User: The serine that carries the phosphopantetheine arm of an acyl carrier protein sits at one end of the site this nanobody faces. What lies around it in this bacterial example?

Target sequence: MDETQVLAKFRDVFADVMDIDDPEIGMESTAKDFEEWDSLSNIRLVVAVERAFGTRFSNADIEGFSCVGDLVRALVARAG

Starting nanobody: EVQLVESGGGLVQAGGSLRLSCVASGITDSDDYLAWYRQPPGNERDWVATIRDDSTYYADSVKGRFTVSRDNAKNTLYLQMNSLEPEDTATYYCWDPYNDIWGQGTLVTVSS

In silico complex, binder last:
């Protein structure tokens, strides 16, 4: 999957977890951009993303993500 | 339908111990991530402990006193609470973030 495909799939997962219709998500988006994205929903998002993409993030991976783009790039690297 | 049911709460003297249980029912998928949270009276829910696969994680306020574990054969999550303090008084909840399901809570009261 390329970056565009991964972002599109991530957007679907994000929308479901946060219960937002058609969220505006770009590679630069952060948790500050969404009131729905808090400490609890972040845990839910990570677990949902891992399942959707068939992968598992380490604690170091999660702590290193500062924006959606960091997460998408990590998923592209793993999706082969 | 997936449900989580906590039990084991009650009144205990400071310095005492309690063991909480969270029984999962209606599980159709693996629950690799389970956590304990607590809500002190008049306050927000605070994270207590997490178990993910075989790894355990604890809030600083409970490290060394609380132990989270699970018995997959019984679909049960445990929280062993030792050296209890009045500040541990709260309703304790288990949480499955994948299914977004909370238990009903079990009240723990620690008297001085």
């Amino acid at each position: 999957m390329d970056e565009t495909q991964v972002l599109a799939k991530f957007r679907d997962v994000f929308a479901d977890v946060m219960d937002i219709d058609d969220p505006e998500i770009g590679m630069e988006s952060t948790a500050k951009d969404f009131e729905e994205w808090d400490s609890l929903s972040n845990i839910r998002l990570v677990v949902a993303v891992e399942r959707a993409f068939g992968t598992r993030f380490s604690n170091a991976d999660i702590e290193g993500f500062s924006c959606v783009g960091d997460l998408v790039r990590a998923l592209v690297a793993r999706a082969g | 339908e997936v449900q989580l049911v906590e039990s084991g709460g009650g009144l205990v003297q400071a310095g005492g111990s309690l063991r909480l249980s969270c029984v999962a029912s209606g599980i159709t998928d693996s629950d690799d991530y389970l956590a304990w949270y607590r809500q002190p009276p008049g306050n927000e829910r605070d994270w207590v402990a997490t178990i993910r696969d075989d790894s355990t994680y604890y809030a600083d306020s409970v490290k060394g006193r609380f132990t989270v574990s699970r018995d997959n054969a019984k679909n049960t999550l445990y929280l062993q609470m030792n050296s209890l303090e009045p500040e541990d008084t709260a309703t304790y909840y288990c949480w499955d973030p994948y299914n977004d399901i909370w238990g009903q809570g079990t009240l723990v009261t620690v008297s001085s």

Model: That serine is the target's S39. A helical stretch continues from it, mixing hydrophobic L40, I43, V46 and V47 with charged R44, E50 and R51. A loop then presents R56 and F57, followed by helical N59, I62 and E63. Both chains are numbered sequentially, with no antibody scheme. Every structure and outcome here is a computer prediction, and none is a measurement.

User: The binder's D100, in CDR3, rests against the target's R44 and forms a salt bridge with it. What does D100->Y do?

Model: It is predicted to be very damaging, and the mutant has no reliable placement on the target. Losing the charge pair is a likely cause, though tyrosine's bulk may contribute. The starting design remains the running best.

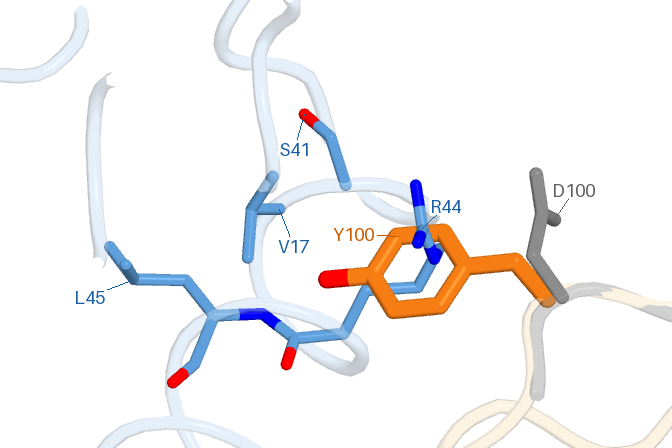
D100->Y, overlaid on the earlier pose near target V17, S41, R44 and L45, with the old side chain gray, the new one orange and target residues blue. In every panel, a dashed line is a polar contact in that particular model; a bond that most other predictions lack is treated as absent in the text.

User: D32 in the binder's CDR1 pairs with the target's R56. What about D32->S?

Model: This is predicted to be neutral, and it is not carried forward. Serine only grazes target R51 and R56. The salt bridge seems dispensable, perhaps because the binder's D53 also pairs with R56.

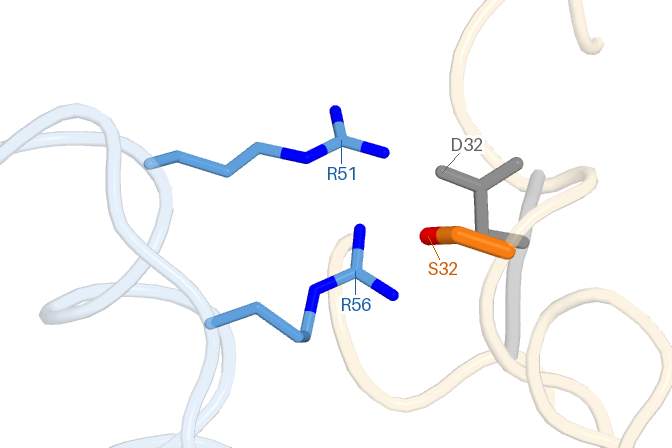
D32->S beside target R51 and R56.

User: In CDR3, W95 covers target L40, I43 and R44, while Y98 lies against V47 and R51. How do W95->I and Y98->E fare together?

Model: The mutant ranks far lower, with no trustworthy pose. Removing both aromatic rings plausibly strips much of the cover from the helix, but their separate effects cannot be told apart here.

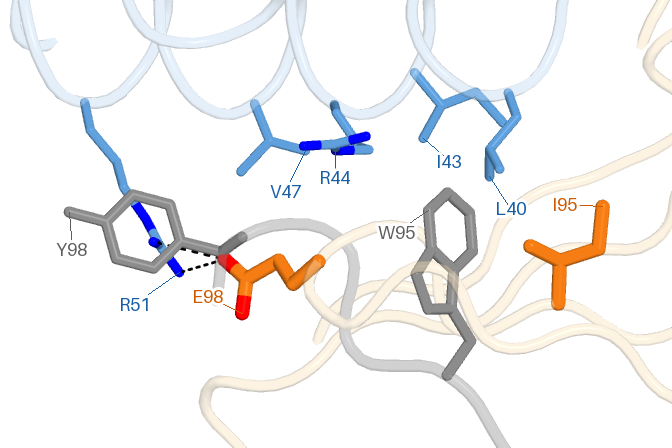
W95->I and Y98->E with target L40, I43, R44, V47 and R51.

User: The binder's Y57, in CDR2, just brushes the target's N59. What follows from Y57->I?

Model: It is predicted to strengthen binding and becomes the running best. Isoleucine settles against target N59 and E63, and the pose shifts. The binder's framework Y37 gains hydrogen bonds to target S39 and the L40 backbone, and binder R52 gains one to the target's F57 backbone. Binder P97 and D100 lose packing against R44, although the D100 salt bridge survives. A smaller, branched side chain may let the nanobody seat better.

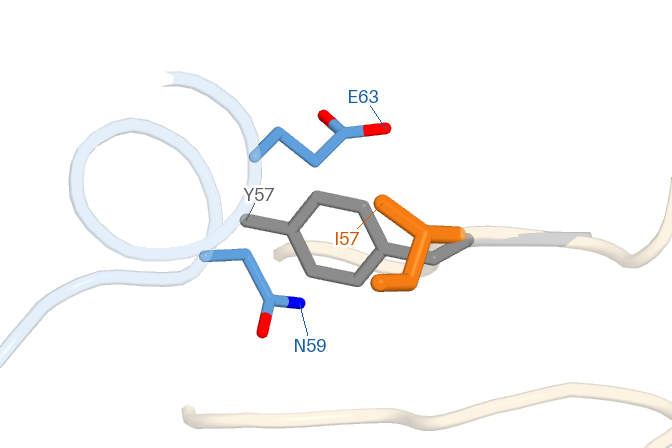
Y57->I near target N59 and E63, with the old binder overlaid on the new pose.

User: The binder's Y33 contacts target I43 and V47. Its R52 pairs with target E50, leans on the similarly charged R56 and hydrogen-bonds to the F57 backbone. What about Y33->R with R52->K?

Model: The pair is predicted to be beneficial, so both mutations enter the running best. R33 keeps the V47 contact and takes up a salt bridge with E50, while K52 is merely left near the positive R56. Elsewhere, binder T50 gains a backbone hydrogen bond with target N59, binder Y98 leaves V47, and binder D31 approaches E50, acid to acid. The new bridge is a plausible source of the gain, but this mutant alone cannot assign credit.

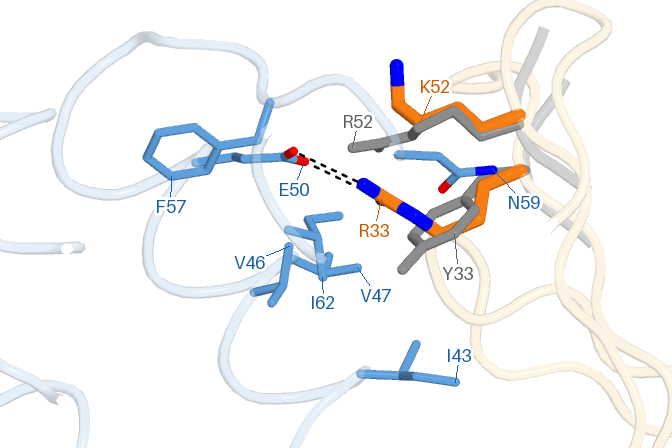
Y33->R and R52->K among target I43, V46, V47, E50, F57, N59 and I62.

User: With binder R33 now touching target V47 and E50, what does R33->L do?

Model: It ranks lower, so arginine stays. Leucine hardly reaches I43 or V47 and cannot pair with E50. Binder K52 picks up that salt bridge, apparently without making up the difference, while binder Y37 loses its bond to target S39.

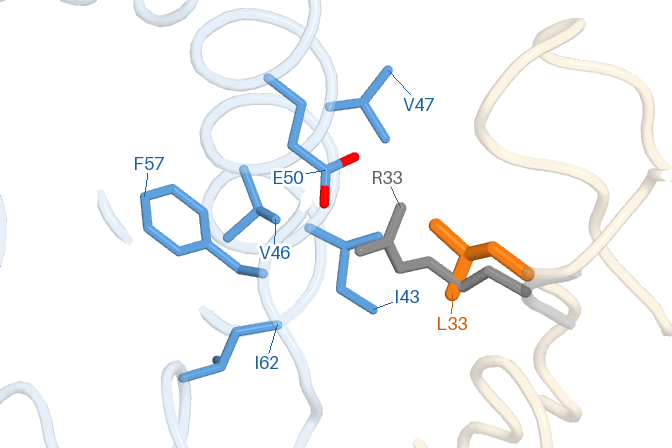
R33->L with target I43, V46, V47, E50, F57 and I62.

User: The binder's D100 still forms its salt bridge with target R44. And D100->L?

Model: Predicted binding weakens sharply. Leucine makes little contact with R44, and binder Y37 loses its hydrogen bonds to target S39 and L40. Leucine is much nearer aspartate's size than tyrosine is, so the missing negative charge looks like the shared problem.

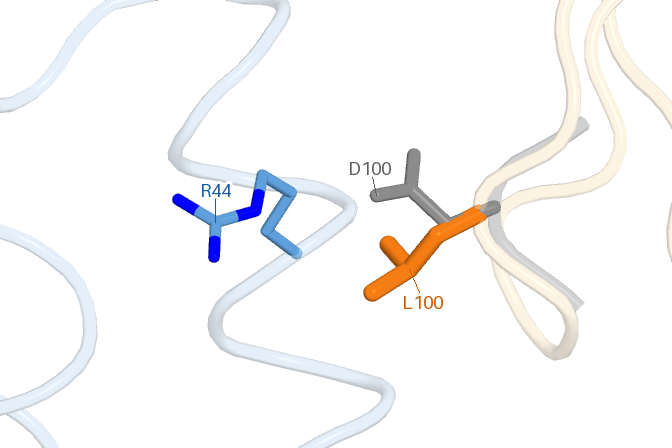
D100->L beside target R44.

User: S55 in the binder's CDR2 makes a backbone hydrogen bond with target N59. What happens with S55->V?

Model: The mutation is predicted to be harmless but brings no gain, so serine stays. Valine makes the same bond, which fits a contact that depends little on the side chain.

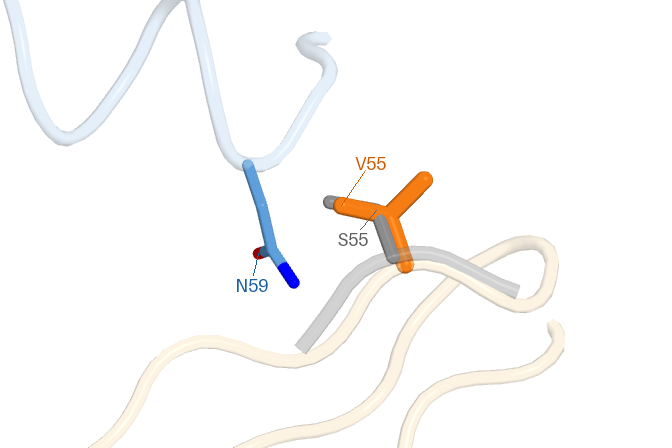
S55->V beside target N59.

User: Its neighbor, binder T56, has only a glancing contact with target N59. What about T56->E?

Model: That is predicted to be deleterious and is dropped. Glutamate touches N59 just as lightly, and the backbone bond between binder T50 and N59 disappears. The residue's own contacts don't explain the result.

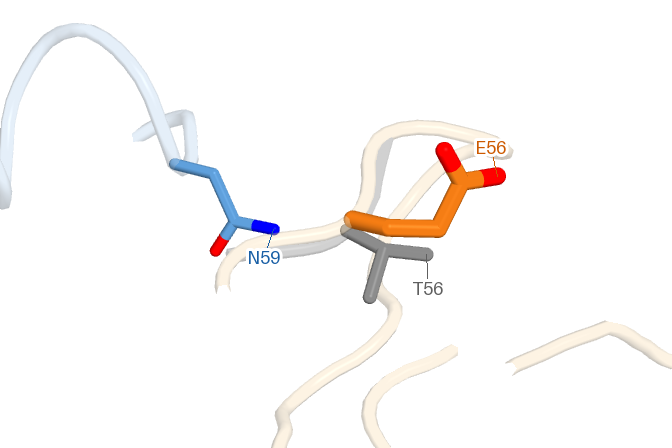
T56->E beside target N59.

User: Binder T56 skims target N59, and binder Y98 lies against target R51, sharing a backbone hydrogen bond with it. How does T56->Q with Y98->S turn out?

Model: This mutant ranks much lower. Glutamine still skims N59, and serine keeps the backbone bond but loses the packing against R51. Binder S55 moves against N59, while binder R33, Y37 and T50 lose contacts with target V47, S39 and N59, respectively. The missing ring may matter, though either mutation could be responsible.

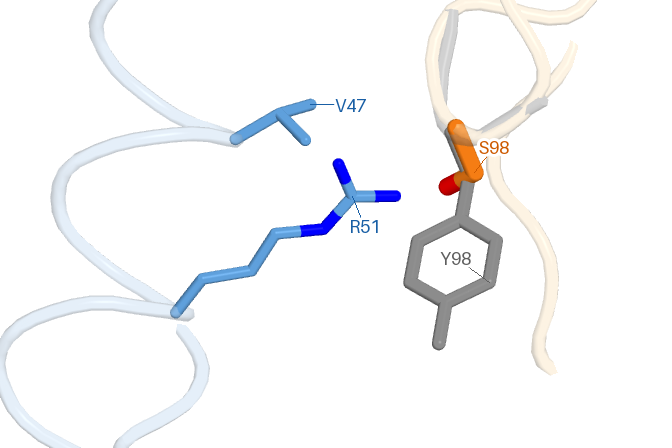
Y98->S with target V47 and R51.

User: P97 in the binder's CDR3 sits against target I43. What is the effect of P97->I?

Model: It is predicted to be strongly harmful. Isoleucine still contacts I43, but binder R33 leaves target V47 and bonds to the F57 backbone, and binder Y37 lets go of S39. Proline restricts backbone motion, so its likely contribution is to hold CDR3 in shape.

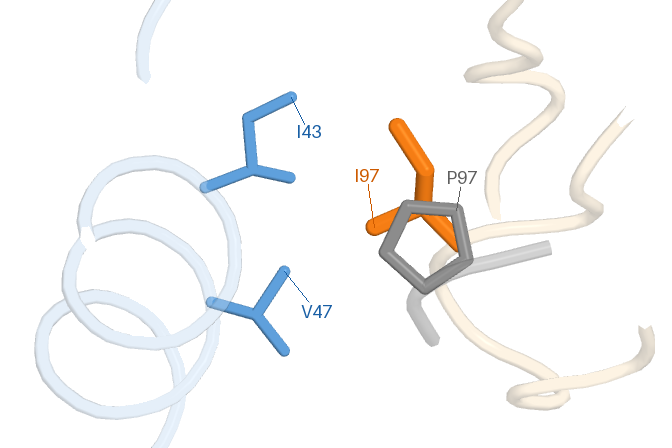
P97->I with target I43 and V47.

User: Binder Y98 lies along the target's positively charged R51. What does Y98->D do?

Model: The mutation is predicted to weaken binding. Aspartate retains the backbone bond but forms no salt bridge with R51, ending up near the target's negative E50. The contacts from binder R33 to V47 and binder Y37 to S39 also go. Lost packing and charge repulsion probably both contribute.

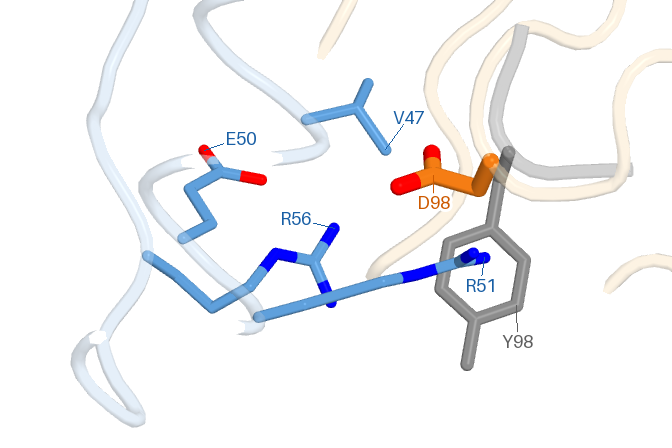
Y98->D with target V47, E50, R51 and R56.

User: Binder R33 touches target V47 and pairs with E50. What if its charge is reversed, with R33->D?

Model: A large loss of binding is predicted. Aspartate finds a salt bridge with target R56 but sits near E50 and gives up V47. Binder K52 moves in on target E50, F57 and N59, without rescuing the mutant. Placing an acid beside E50 is the likely difficulty.

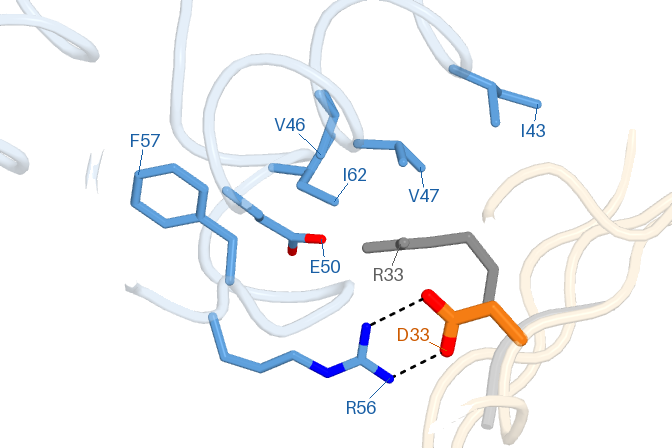
R33->D with target I43, V46, V47, E50, R56, F57 and I62.

User: In the running best, binder K52 simply sits near the target's R56, both positive. What about K52->R?

Model: The reversal is predicted to be advantageous and becomes the running best. Arginine regains the salt bridge to target E50, the packing against R56 and the hydrogen bond to the F57 backbone. Its broad guanidinium group can donate hydrogen bonds in several directions, which probably offsets the nearby positive charge. This also isolates Y33->R as the helpful half of the earlier pair.

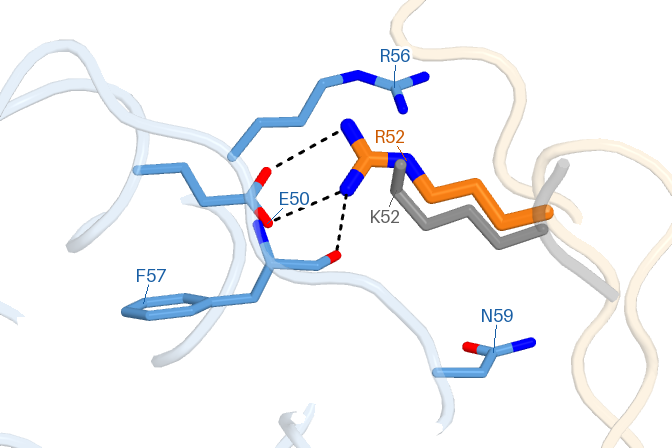
K52->R with target E50, R56, F57 and N59.

User: T50 in the binder's CDR2 now lightly touches target I43 and N59. How does T50->L fare?

Model: It ranks lower, and threonine is kept. Leucine makes a backbone hydrogen bond with N59, but binder Y37 loses its bonds to target S39 and L40 and its packing against I43. The larger side chain may nudge the framework away from the helix.

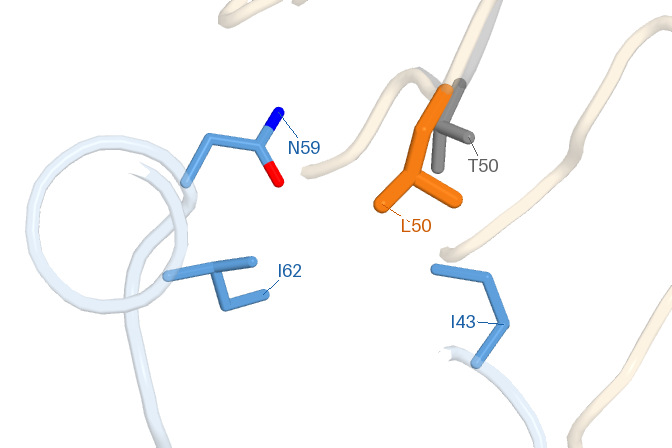
T50->L with target I43, N59 and I62.

User: Binder D32 now only grazes target R56, while binder I57 rests on N59 and E63. What comes of D32->P with I57->F?

Model: The combination is predicted to be severely deleterious, and its pose is too uncertain to read contacts from. Proline could distort CDR1, and phenylalanine restores a ring where isoleucine outranks tyrosine. Neither explanation is tested separately.

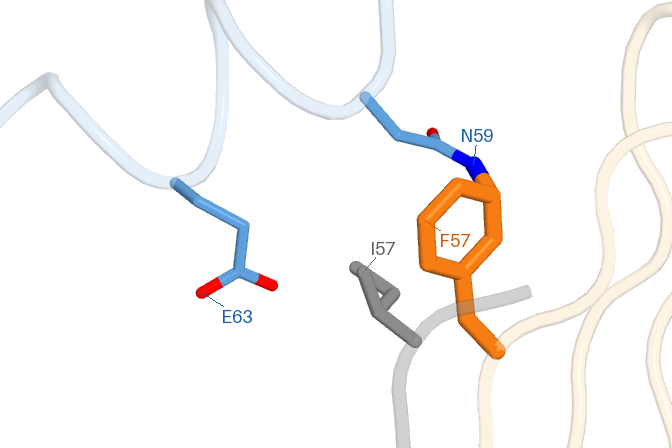
I57->F with target N59 and E63.

User: Binder R33 still spans target V47 and E50. What about R33->W?

Model: This ranks far below the running best. Tryptophan spreads across target I43, V46, V47 and I62, and binder Y98 regains V47, but the salt bridge from position 33 to E50 is gone, as is binder Y37's bond to S39. Broader hydrophobic contact apparently cannot replace a positive charge here, and the bulky ring may disturb the fit.

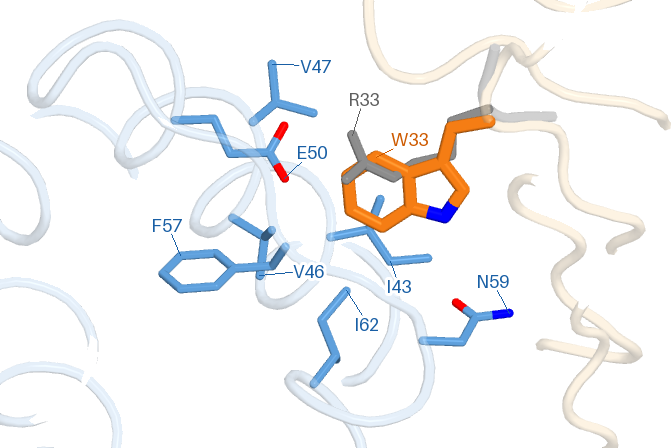
R33->W with target I43, V46, V47, E50, F57, N59 and I62.

User: Binder Y98 keeps its packing and backbone bond with target R51. What does Y98->M give?

Model: It is predicted to be harmful, so tyrosine stays. Methionine preserves only the backbone bond, and binder R33 and Y37 lose their contacts with target V47 and S39. Even an uncharged, sizeable replacement loses the packing, suggesting that a flat ring suits R51.

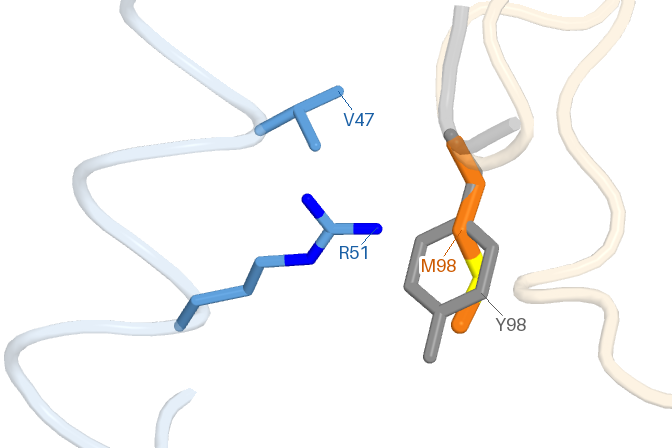
Y98->M with target V47 and R51.

User: Which design comes out best overall?

Model: The one carrying Y33->R and Y57->I, with the original arginine at binder position 52. It ranks far higher than the start, and its interface is predicted with confidence.

Final nanobody: EVQLVESGGGLVQAGGSLRLSCVASGITDSDDRLAWYRQPPGNERDWVATIRDDSTIYADSVKGRFTVSRDNAKNTLYLQMNSLEPEDTATYYCWDPYNDIWGQGTLVTVSS

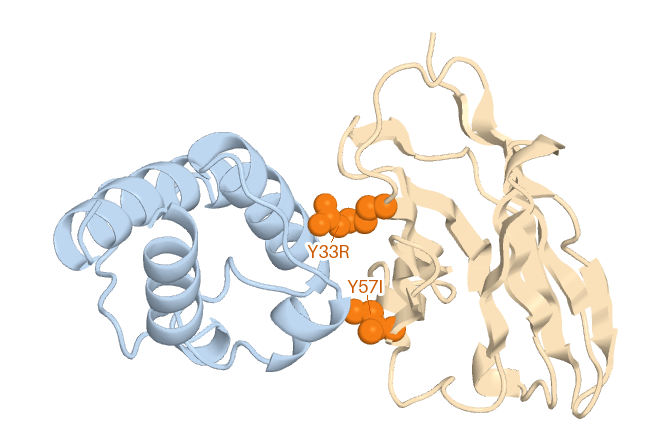
The whole final complex, with the target pale blue, the binder pale orange and side chains that differ from the start as orange spheres.

User: What does this target want from a binder?

Model: The predictions favor charges matched to particular partners: aspartate at binder position 100 for target R44, and arginines at binder positions 33 and 52 for target E50. Between those charged sites, binder W95 and P97 cover the helix around target I43, while binder Y98 lays its ring against R51. The binder's framework joins in, with W102 against target L40 and Y37 hydrogen-bonded to S39, a bond missing from many lower-ranked mutants. At the edge formed by target N59 and E63, isoleucine at binder position 57 is favored over tyrosine.

Serine at binder position 32 and valine at 55 are predicted to be tolerated. The predictions argue against hydrophobic replacements for binder R33 or D100, acids at binder positions 33, 56 or 98, leucine at 50, and giving up the proline at 97 or the ring at 98.